The binder covers a surface of the Zf-HC2 domain-containing protein from Saccharopolyspora that comprises one face of a helix, neighbouring short strands and loops, and both ends of the target chain. The binder is a nanobody (VHH) of 121 residues, and it meets this surface with CDR1, CDR3 and part of its framework. All complexes described here are computed models, and all binding outcomes are predictions drawn from them, not measurements.

Target sequence: MYPFHWVPANGRRHASLDKRPWGNAYPSGMVVNTLCSQEVVADATREAWLWTTCDDCNAEARRVAEAVQGAPRLSV

Starting binder sequence: QVQLVESGGGLVQPGGSLRLSCAASGRTFGLFPMNWVRQPPGKGLEWVSGIDGNGFTTTYADSVEGRFTIIRDNDKKMVYLQMTSLKTEDTAVYYCAKGFIWRGEVYLIYEGQGTQVTVSS

Backbone model:
Amino acid sequence: MYPFHWVPANGRRHASLDKRPWGNAYPSGMVVNTLCSQEVVADATREAWLWTTCDDCNAEARRVAEAVQGAPRLSV
Amino acid sequence: QVQLVESGGGLVQPGGSLRLSCAASGRTFGLFPMNWVRQPPGKGLEWVSGIDGNGFTTTYADSVEGRFTIIRDNDKKMVYLQMTSLKTEDTAVYYCAKGFIWRGEVYLIYEGQGTQVTVSS
Repeated sequence: MYPFHWVPANGRRHASLDKRPWGNAYPSGMVVNTLCSQEVVADATREAWLWTTCDDCNAEARRVAEAVQGAPRLSV
Repeated sequence: QVQLVESGGGLVQPGGSLRLSCAASGRTFGLFPMNWVRQPPGKGLEWVSGIDGNGFTTTYADSVEGRFTIIRDNDKKMVYLQMTSLKTEDTAVYYCAKGFIWRGEVYLIYEGQGTQVTVSS
């Protein structure tokens, strides 16, 4: 259970903090901001999910996951 | 090396205005959400405001909504907090932080050293 979600785009699987409209995936054609600081267009095809992971997104996703596994600093 | 450096704090009278700046260095800024948090004297940390990576969505604590504005300039790697109608209750050390909000909780990845704001007659 993490605040980021994976999104295939541009030949890689990226990660994003953007809210998904509904369900567990970004629909094809949606513009998504990635953890590697790109604006990408989601590709929800089955083949796109077989692409390799973006290294920069993976590194940033690890930092997000580590923050969540610790403790929140405060409440909104 | 990751650094966030806050500036612009000072002494101001109630009803006054002040703008805080946060300069990011290194590669950590990106299009990642940024926040302002503050620590009043003798109290715990409290969240003030957040802004998403591209600047389209801003959020504010109820106590500051309508008075404070968070702004980011990604080209300059800067985040600002424009404060108006300042109250004595706004007296605190203000920290700029790379972090995100999830399920009503604030998770911080990096914080600056803080800048002091004192609102007093």

Numbering is sequential along each chain and follows no antibody scheme. Each round makes one mutation in the binder and compares the variant with the running best, initially the starting design.

## Round 1: Trp102→Ile

According to the prediction, Trp102→Ile makes the binder worse at holding the target. This CDR3 tryptophan lies against the target's N-terminal Met1, Tyr2 and Pro3 and its helix residue Val68, whereas isoleucine retains only Pro3. Hydrophobicity alone seems insufficient, probably because it takes a broad ring to span the terminus and the helix. Trp102 stays.

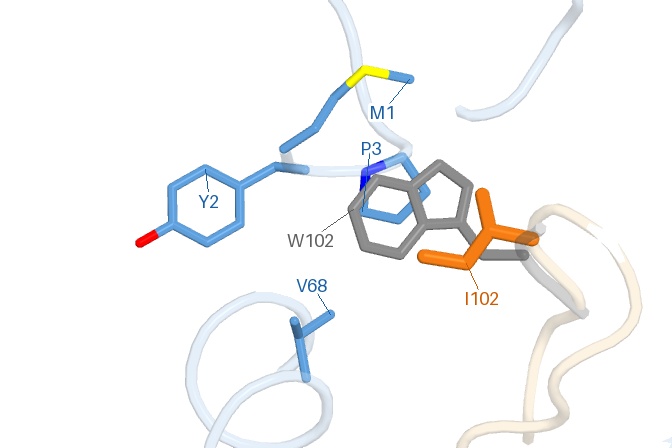
Binder Trp102→Ile, with the old side chain in gray, the new one in orange, and target Met1, Tyr2, Pro3 and Val68 in blue. The close-ups each come from a single predicted structure, whose polar contacts are dashed; the discussion ignores those that don't recur across predictions.

## Round 2: Tyr110→Trp

The computed binding call for Tyr110→Trp is no change. The tyrosine, at the end of CDR3, only grazes target Arg63, and tryptophan finds no stable contact. Little is given up and nothing added, so tyrosine remains.

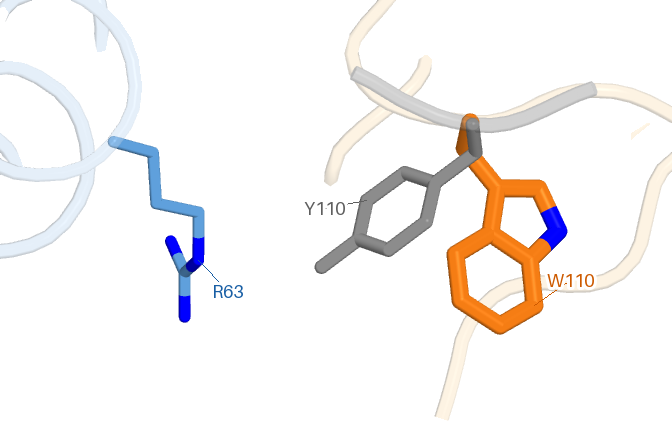
Binder Tyr110→Trp beside target Arg63.

## Round 3: Phe32→Arg

In terms of predicted binding, Phe32→Arg is a step backward from the running best. The CDR1 phenylalanine sits among target Leu17, Leu35, Glu60 and Val64, a largely nonpolar patch. Arginine exchanges this packing for a salt bridge with Glu60, while binder Leu31 and Pro33 lose target Ser37 and Leu17, respectively.

Binder Phe100 gains contact with target Leu17, and binder Ile109 with target Val64, but neither these nor the ion pair appear to repay the loss of the ring. The mutation is dropped.

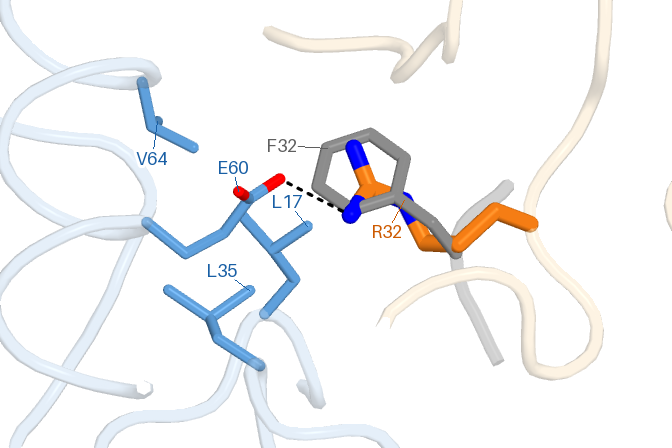
Binder Phe32→Arg among target Leu17, Leu35, Glu60 and Val64.

## Round 4: Trp102→Arg

Under the Trp102→Arg variant, interaction with the target is expected to be strongly disfavoured. Arginine rests against target Pro3 and hydrogen-bonds to its backbone, but gives up Met1, Tyr2 and Val68. Binder Val37 also parts from target Leu74, and binder Phe100 from target Ala67. The penalty exceeds that of isoleucine, plausibly because a charge in a mostly nonpolar site compounds the lost packing. Tryptophan is again retained.

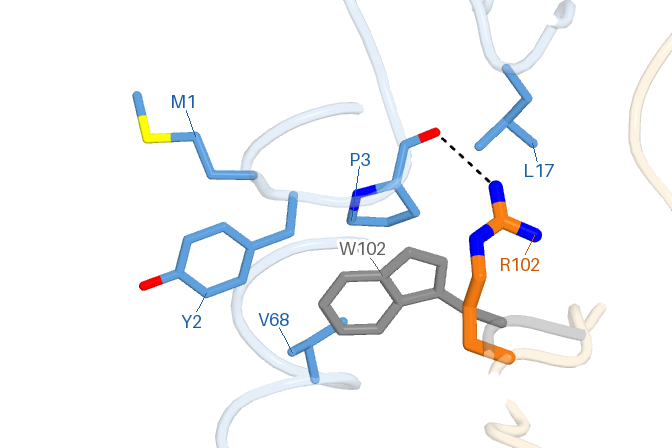
Binder Trp102→Arg with target Met1, Tyr2, Pro3, Leu17 and Val68.

## Round 5: Ile109→Thr

Binding is modelled for Ile109→Thr, which neither helps nor hurts. The CDR3 isoleucine brushes Val64 and Ala67 of the target helix, and the smaller, polar threonine makes no persistent contact. Packing elsewhere shifts in both directions: binder Phe100, for example, gains target Leu17 and loses Ala67. The isoleucine seems to contribute little in this design, and the running best stands.

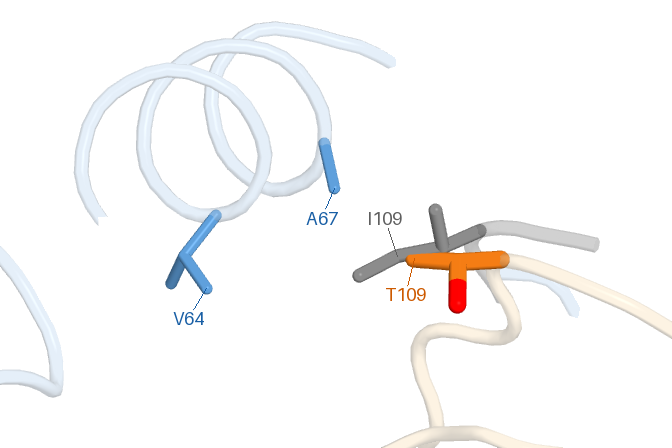
Binder Ile109→Thr beside target Val64 and Ala67.

## Round 6: Gly55→Asn

The prediction leaves the binder no better or worse at holding the target after Gly55→Asn. Neither residue at this CDR2 position engages the target steadily. New contacts appear elsewhere, including a hydrogen bond from binder Asn54 to target Asp18, but they bring no computed advantage, and glycine is kept.

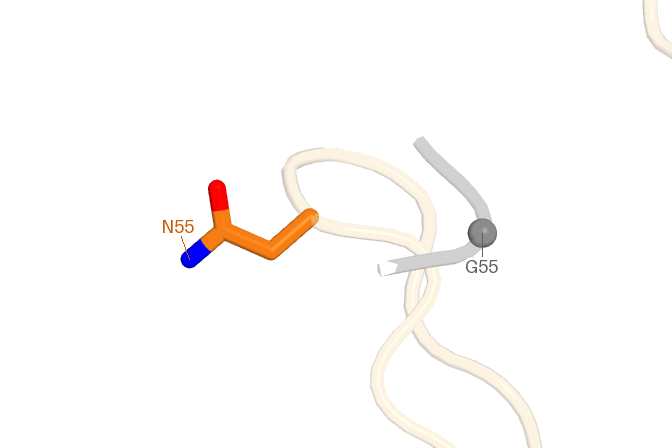
Binder Gly55→Asn, with the old binder laid onto the new pose and no target residue near enough to draw.

## Round 7: Arg103→Lys

For Arg103→Lys, the predicted binding call is no change. Both positively charged side chains only skim target Met1, so this conservative CDR3 exchange has little to disturb, although it directly adjoins binder Trp102. Arginine remains.

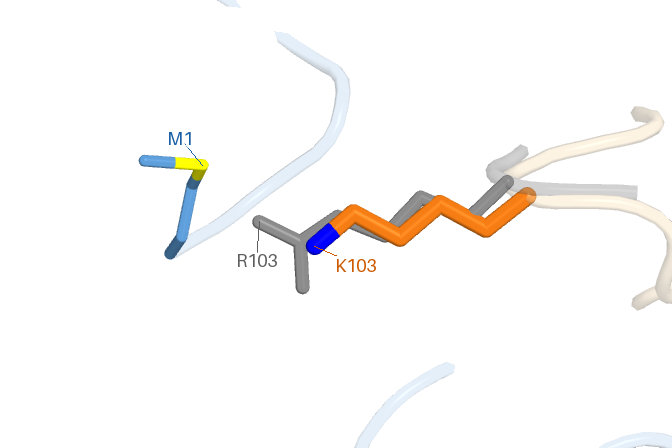
Binder Arg103→Lys near target Met1.

## Round 8: Leu31→Ser

In terms of modelled binding, Leu31→Ser is neither a gain nor a loss relative to the running best. The CDR1 leucine leans on Ser37 in a target strand, which the shorter serine scarcely reaches. Among other shifts, binder Phe32 loses contact with target Glu60. The leucine's packing appears dispensable, but the mutation offers nothing and is not adopted.

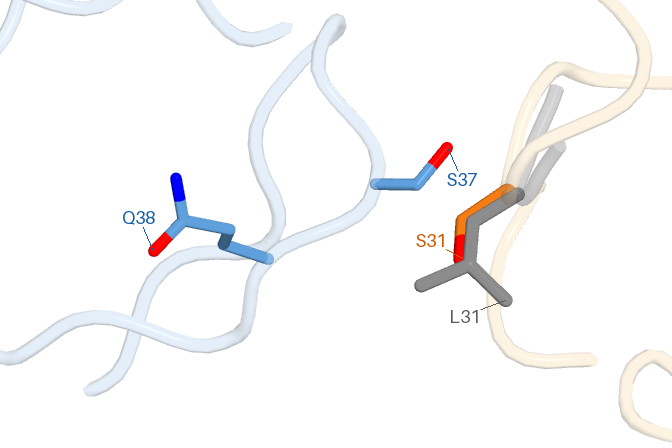
Binder Leu31→Ser beside target Ser37 and Gln38.

## Round 9: Glu105→Phe

With Glu105→Phe, interaction with the target is expected to be unaffected. The CDR3 glutamate lies against Pro72 and hydrogen-bonds to Ser75 in the target's C-terminal tail. Phenylalanine instead lies along Arg73, Leu74 and Ser75 of that tail. The new packing may offset the lost hydrogen bond, or neither may matter much. Glutamate stays.

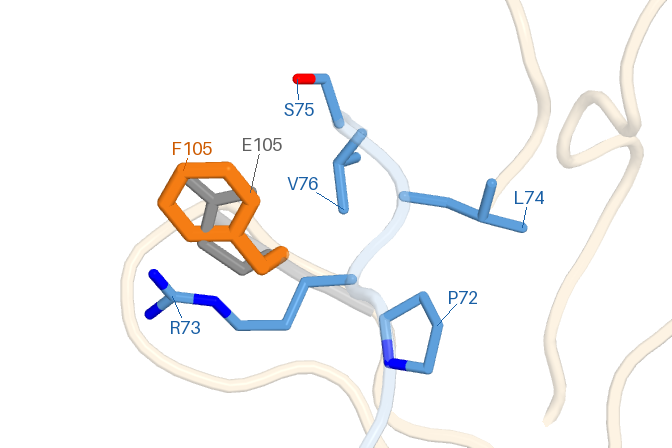
Binder Glu105→Phe along target Pro72, Arg73, Leu74, Ser75 and Val76.

## Round 10: Phe32→Leu

Binding is computed for Phe32→Leu, which weakens it. Leucine keeps target Leu17 but loses Leu35, Glu60 and Val64, and binder Pro33 again separates from target Leu17. New contacts from binder Tyr110 to target Glu60 and Arg63 do not compensate. Taken with the arginine variant, this suggests that the patch needs the size and shape of the ring as well as nonpolar character. Phe32 is retained.

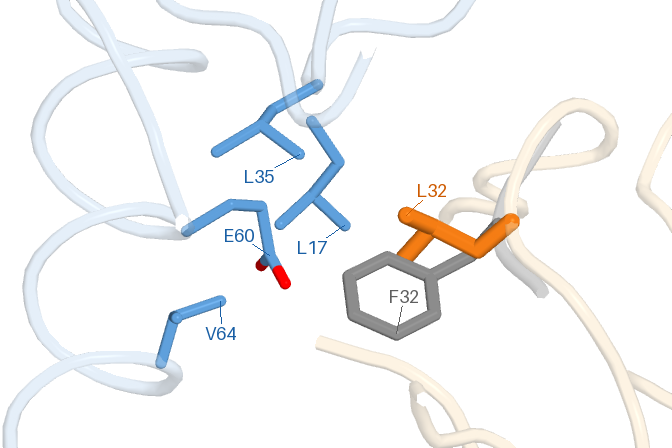
Binder Phe32→Leu among target Leu17, Leu35, Glu60 and Val64.

## Round 11: Leu31→Ile

According to the prediction, Leu31→Ile makes no difference to how well the binder holds the target. Isoleucine preserves the contact with target Ser37 and adds Asn33. Both partners are polar and probably offer an aliphatic group little reward. The running best is unchanged.

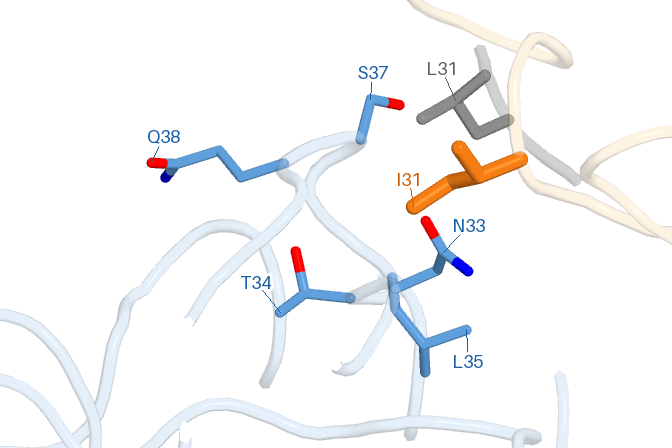
Binder Leu31→Ile with target Asn33, Thr34, Leu35, Ser37 and Gln38.

## Round 12: Glu105→Leu

The modelled binding call for Glu105→Leu is no change. Leucine touches target Pro72 and Ser75 but cannot make the glutamate's side-chain hydrogen bond. As phenylalanine is also tolerated, neither the charge nor that bond seems necessary. The mutation is not carried forward.

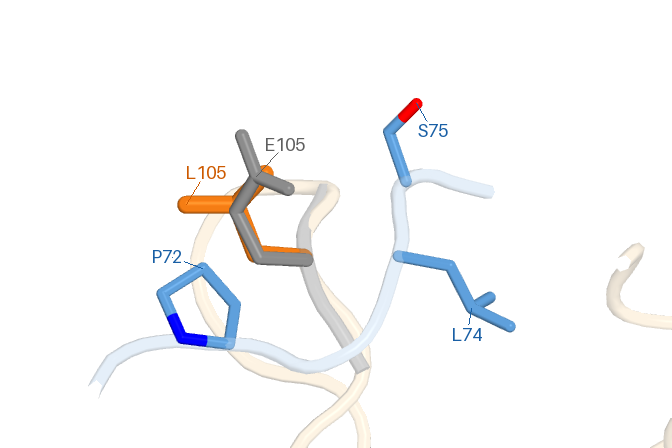
Binder Glu105→Leu beside target Pro72, Leu74 and Ser75.

## Round 13: Leu31→Tyr

In predicted binding, Leu31→Tyr is level with the running best. The ring extends the contact from target Ser37 to Asn33 and Gln38. Small, branched and aromatic residues thus fare alike here, a reminder that covering more surface need not improve a design. Leucine stays.

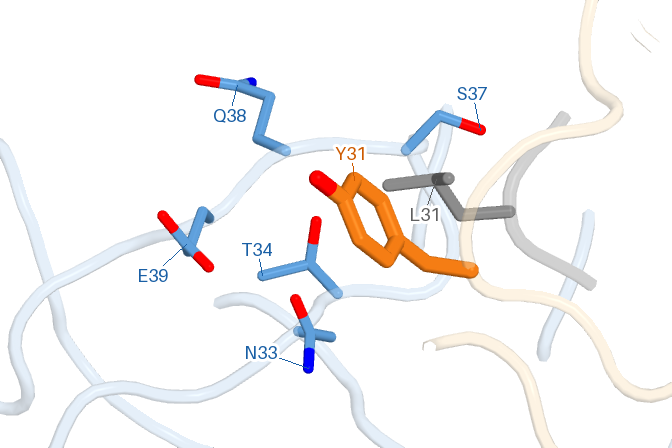
Binder Leu31→Tyr with target Asn33, Thr34, Ser37, Gln38 and Glu39.

## Round 14: Gly53→Gln

Under the Gly53→Gln variant, interaction with the target is expected to be favoured. Glycine at this CDR2 position has no lasting contact, whereas glutamine reaches a target loop and hydrogen-bonds to Asp18. An amide is a good donor to a carboxylate, and the gain plausibly comes from adding this bond where there is no contact to sacrifice. The variant becomes the running best.

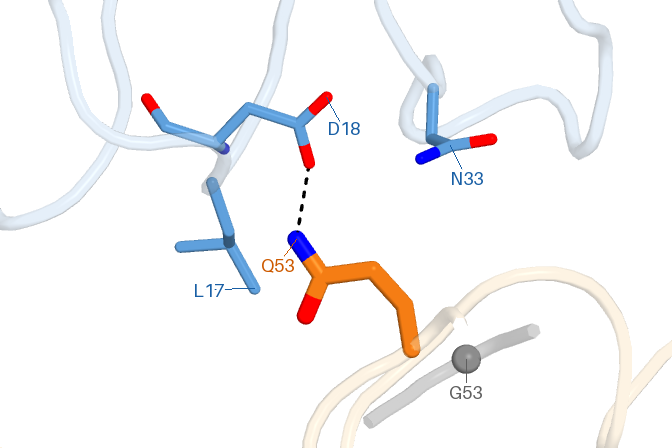
Binder Gly53→Gln with target Leu17, Asp18 and Asn33.

## Round 15: Leu108→Asn

Binding is modelled for Leu108→Asn, which helps it. The CDR3 leucine rests against target Arg73, while asparagine makes only glancing contact. Binder Leu45 and Glu111 now press against that arginine, and binder Glu105 against target Ser75, although binder Phe100 loses target Ala67.

A polar residue may suit these charged surroundings and let the tail settle against other parts of the binder, but the asparagine's own contacts do not explain the gain. Asn108 joins Gln53 in the running best.

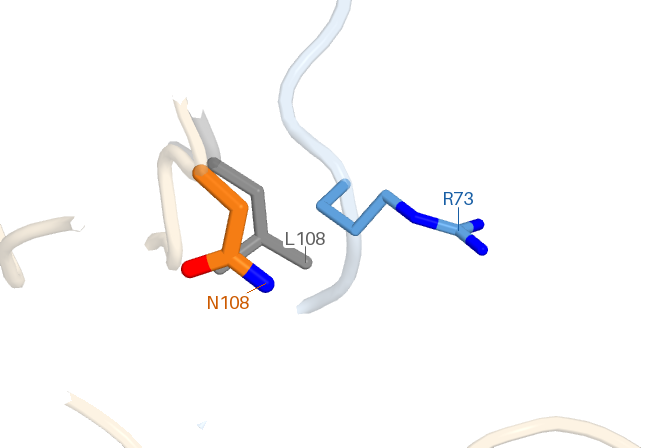
Binder Leu108→Asn beside target Arg73.

## Round 16: Leu31→Asn

The binder is predicted to hold the target no better or worse with Leu31→Asn. In the running best, leucine contacts target Ser37 and Gln38, and asparagine exchanges these for Asn33. A polar amide thus does no more on this polar strand surface than the earlier replacements, and leucine is kept.

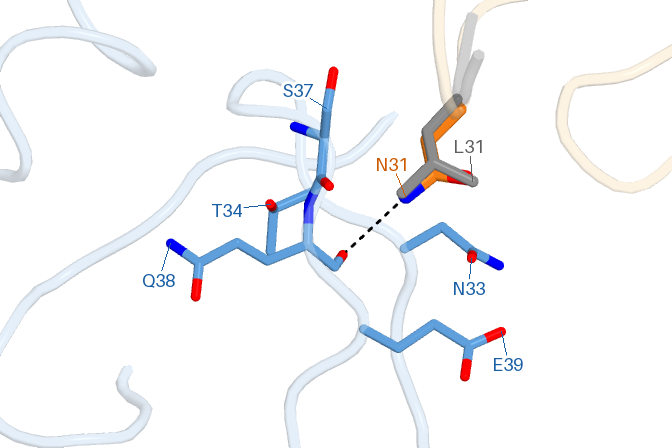
Binder Leu31→Asn with target Asn33, Thr34, Ser37, Gln38 and Glu39.

## Round 17: Phe29→Ser

The computed binding call for Phe29→Ser is a gain. Both residues make only marginal contact with target Ser37, so the cause is probably indirect. Binder Arg27 and Thr28 come to rest against target Asp56 and Cys36, respectively, and binder Gln1 hydrogen-bonds to target Arg63. Packing is lost between binder Phe32 and target Glu60, and between binder Leu45 and Glu111 and target Arg73.

Removing the bulky ring may allow CDR1 to lie closer to the target. Ser29 is carried forward with Gln53 and Asn108.

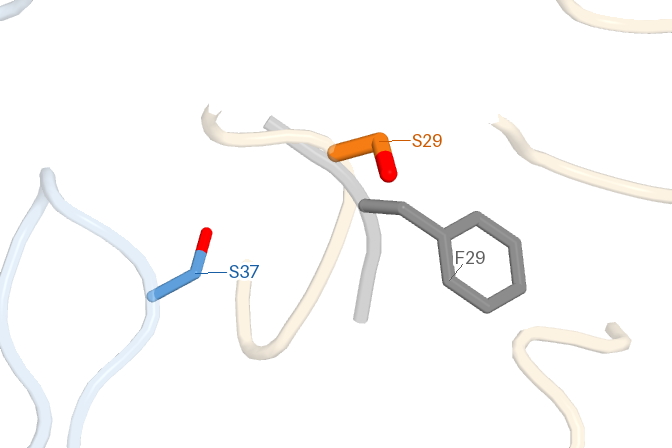
Binder Phe29→Ser near target Ser37.

## Round 18: Gly104→Trp

In terms of predicted binding, Gly104→Trp is a large step backward from the running best. The CDR3 glycine forms a main-chain hydrogen bond with the backbone of target Val76. The variant cannot be placed reliably on the target, so its contacts cannot be interpreted. Glycine may permit a backbone turn or a close approach that tryptophan prevents, and it is retained.

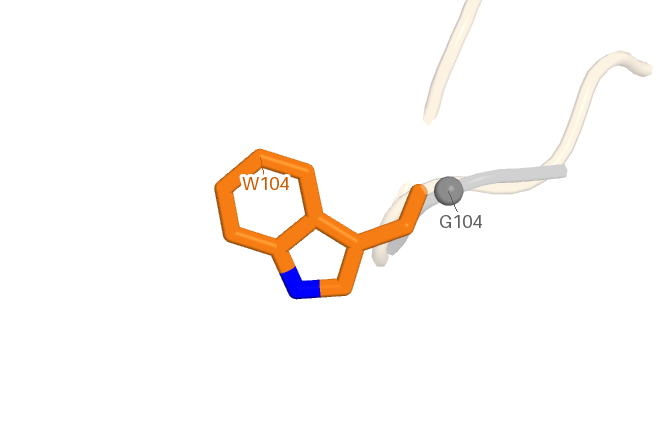
Binder Gly104→Trp, with no target residue close enough to be drawn.

## The resulting design and its interface

The best design overall carries Phe29→Ser, Gly53→Gln and Leu108→Asn. It is predicted to bind far better than the starting design, and its interface is modelled with confidence.

Final binder sequence: QVQLVESGGGLVQPGGSLRLSCAASGRTSGLFPMNWVRQPPGKGLEWVSGIDQNGFTTTYADSVEGRFTIIRDNDKKMVYLQMTSLKTEDTAVYYCAKGFIWRGEVYNIYEGQGTQVTVSS

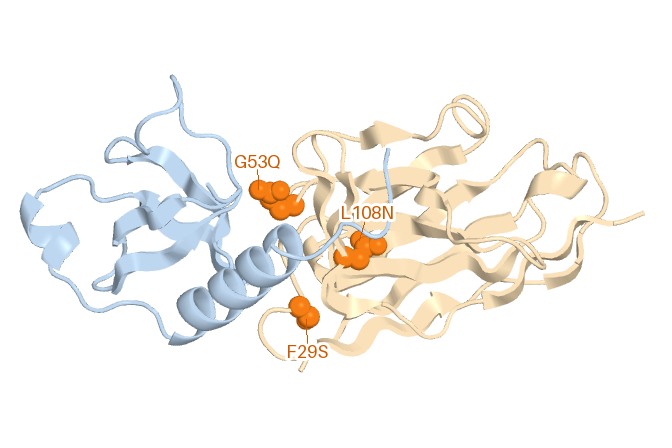
The whole final complex, with the target in pale blue, the binder in pale orange and the side chains that differ from the start as orange spheres.

The predictions favour large aromatic side chains at two binder positions: Phe32 against target Leu17, Leu35 and Val64, and Trp102 across the target's N-terminus and Val68. Binder Phe100 and Tyr107 extend this nonpolar cover along the helix. The target's tail is held by main-chain hydrogen bonds from binder Gly104 and Val106, with binder Val37, Leu45, Trp47 and Ile101 around target Leu74 and Val76. Salt bridges join binder Lys98 to target Glu60 and binder Glu111 to target Arg73. Of these positions, only 32, 102 and 104 are tested by mutation, so the roles of the others rest on modelled contacts alone.

Around this core, the predictions favour polar binder residues: a glutamine at 53 that reaches target Asp18, asparagine over leucine at 108, and serine over phenylalanine at 29, the latter two probably acting through other residues. Binder positions 31, 55, 103, 105, 109 and 110 accept the replacements tried without benefit. The changes to avoid, on these predictions, are a smaller aliphatic residue or an arginine at 32 or 102, and a bulky side chain in place of Gly104.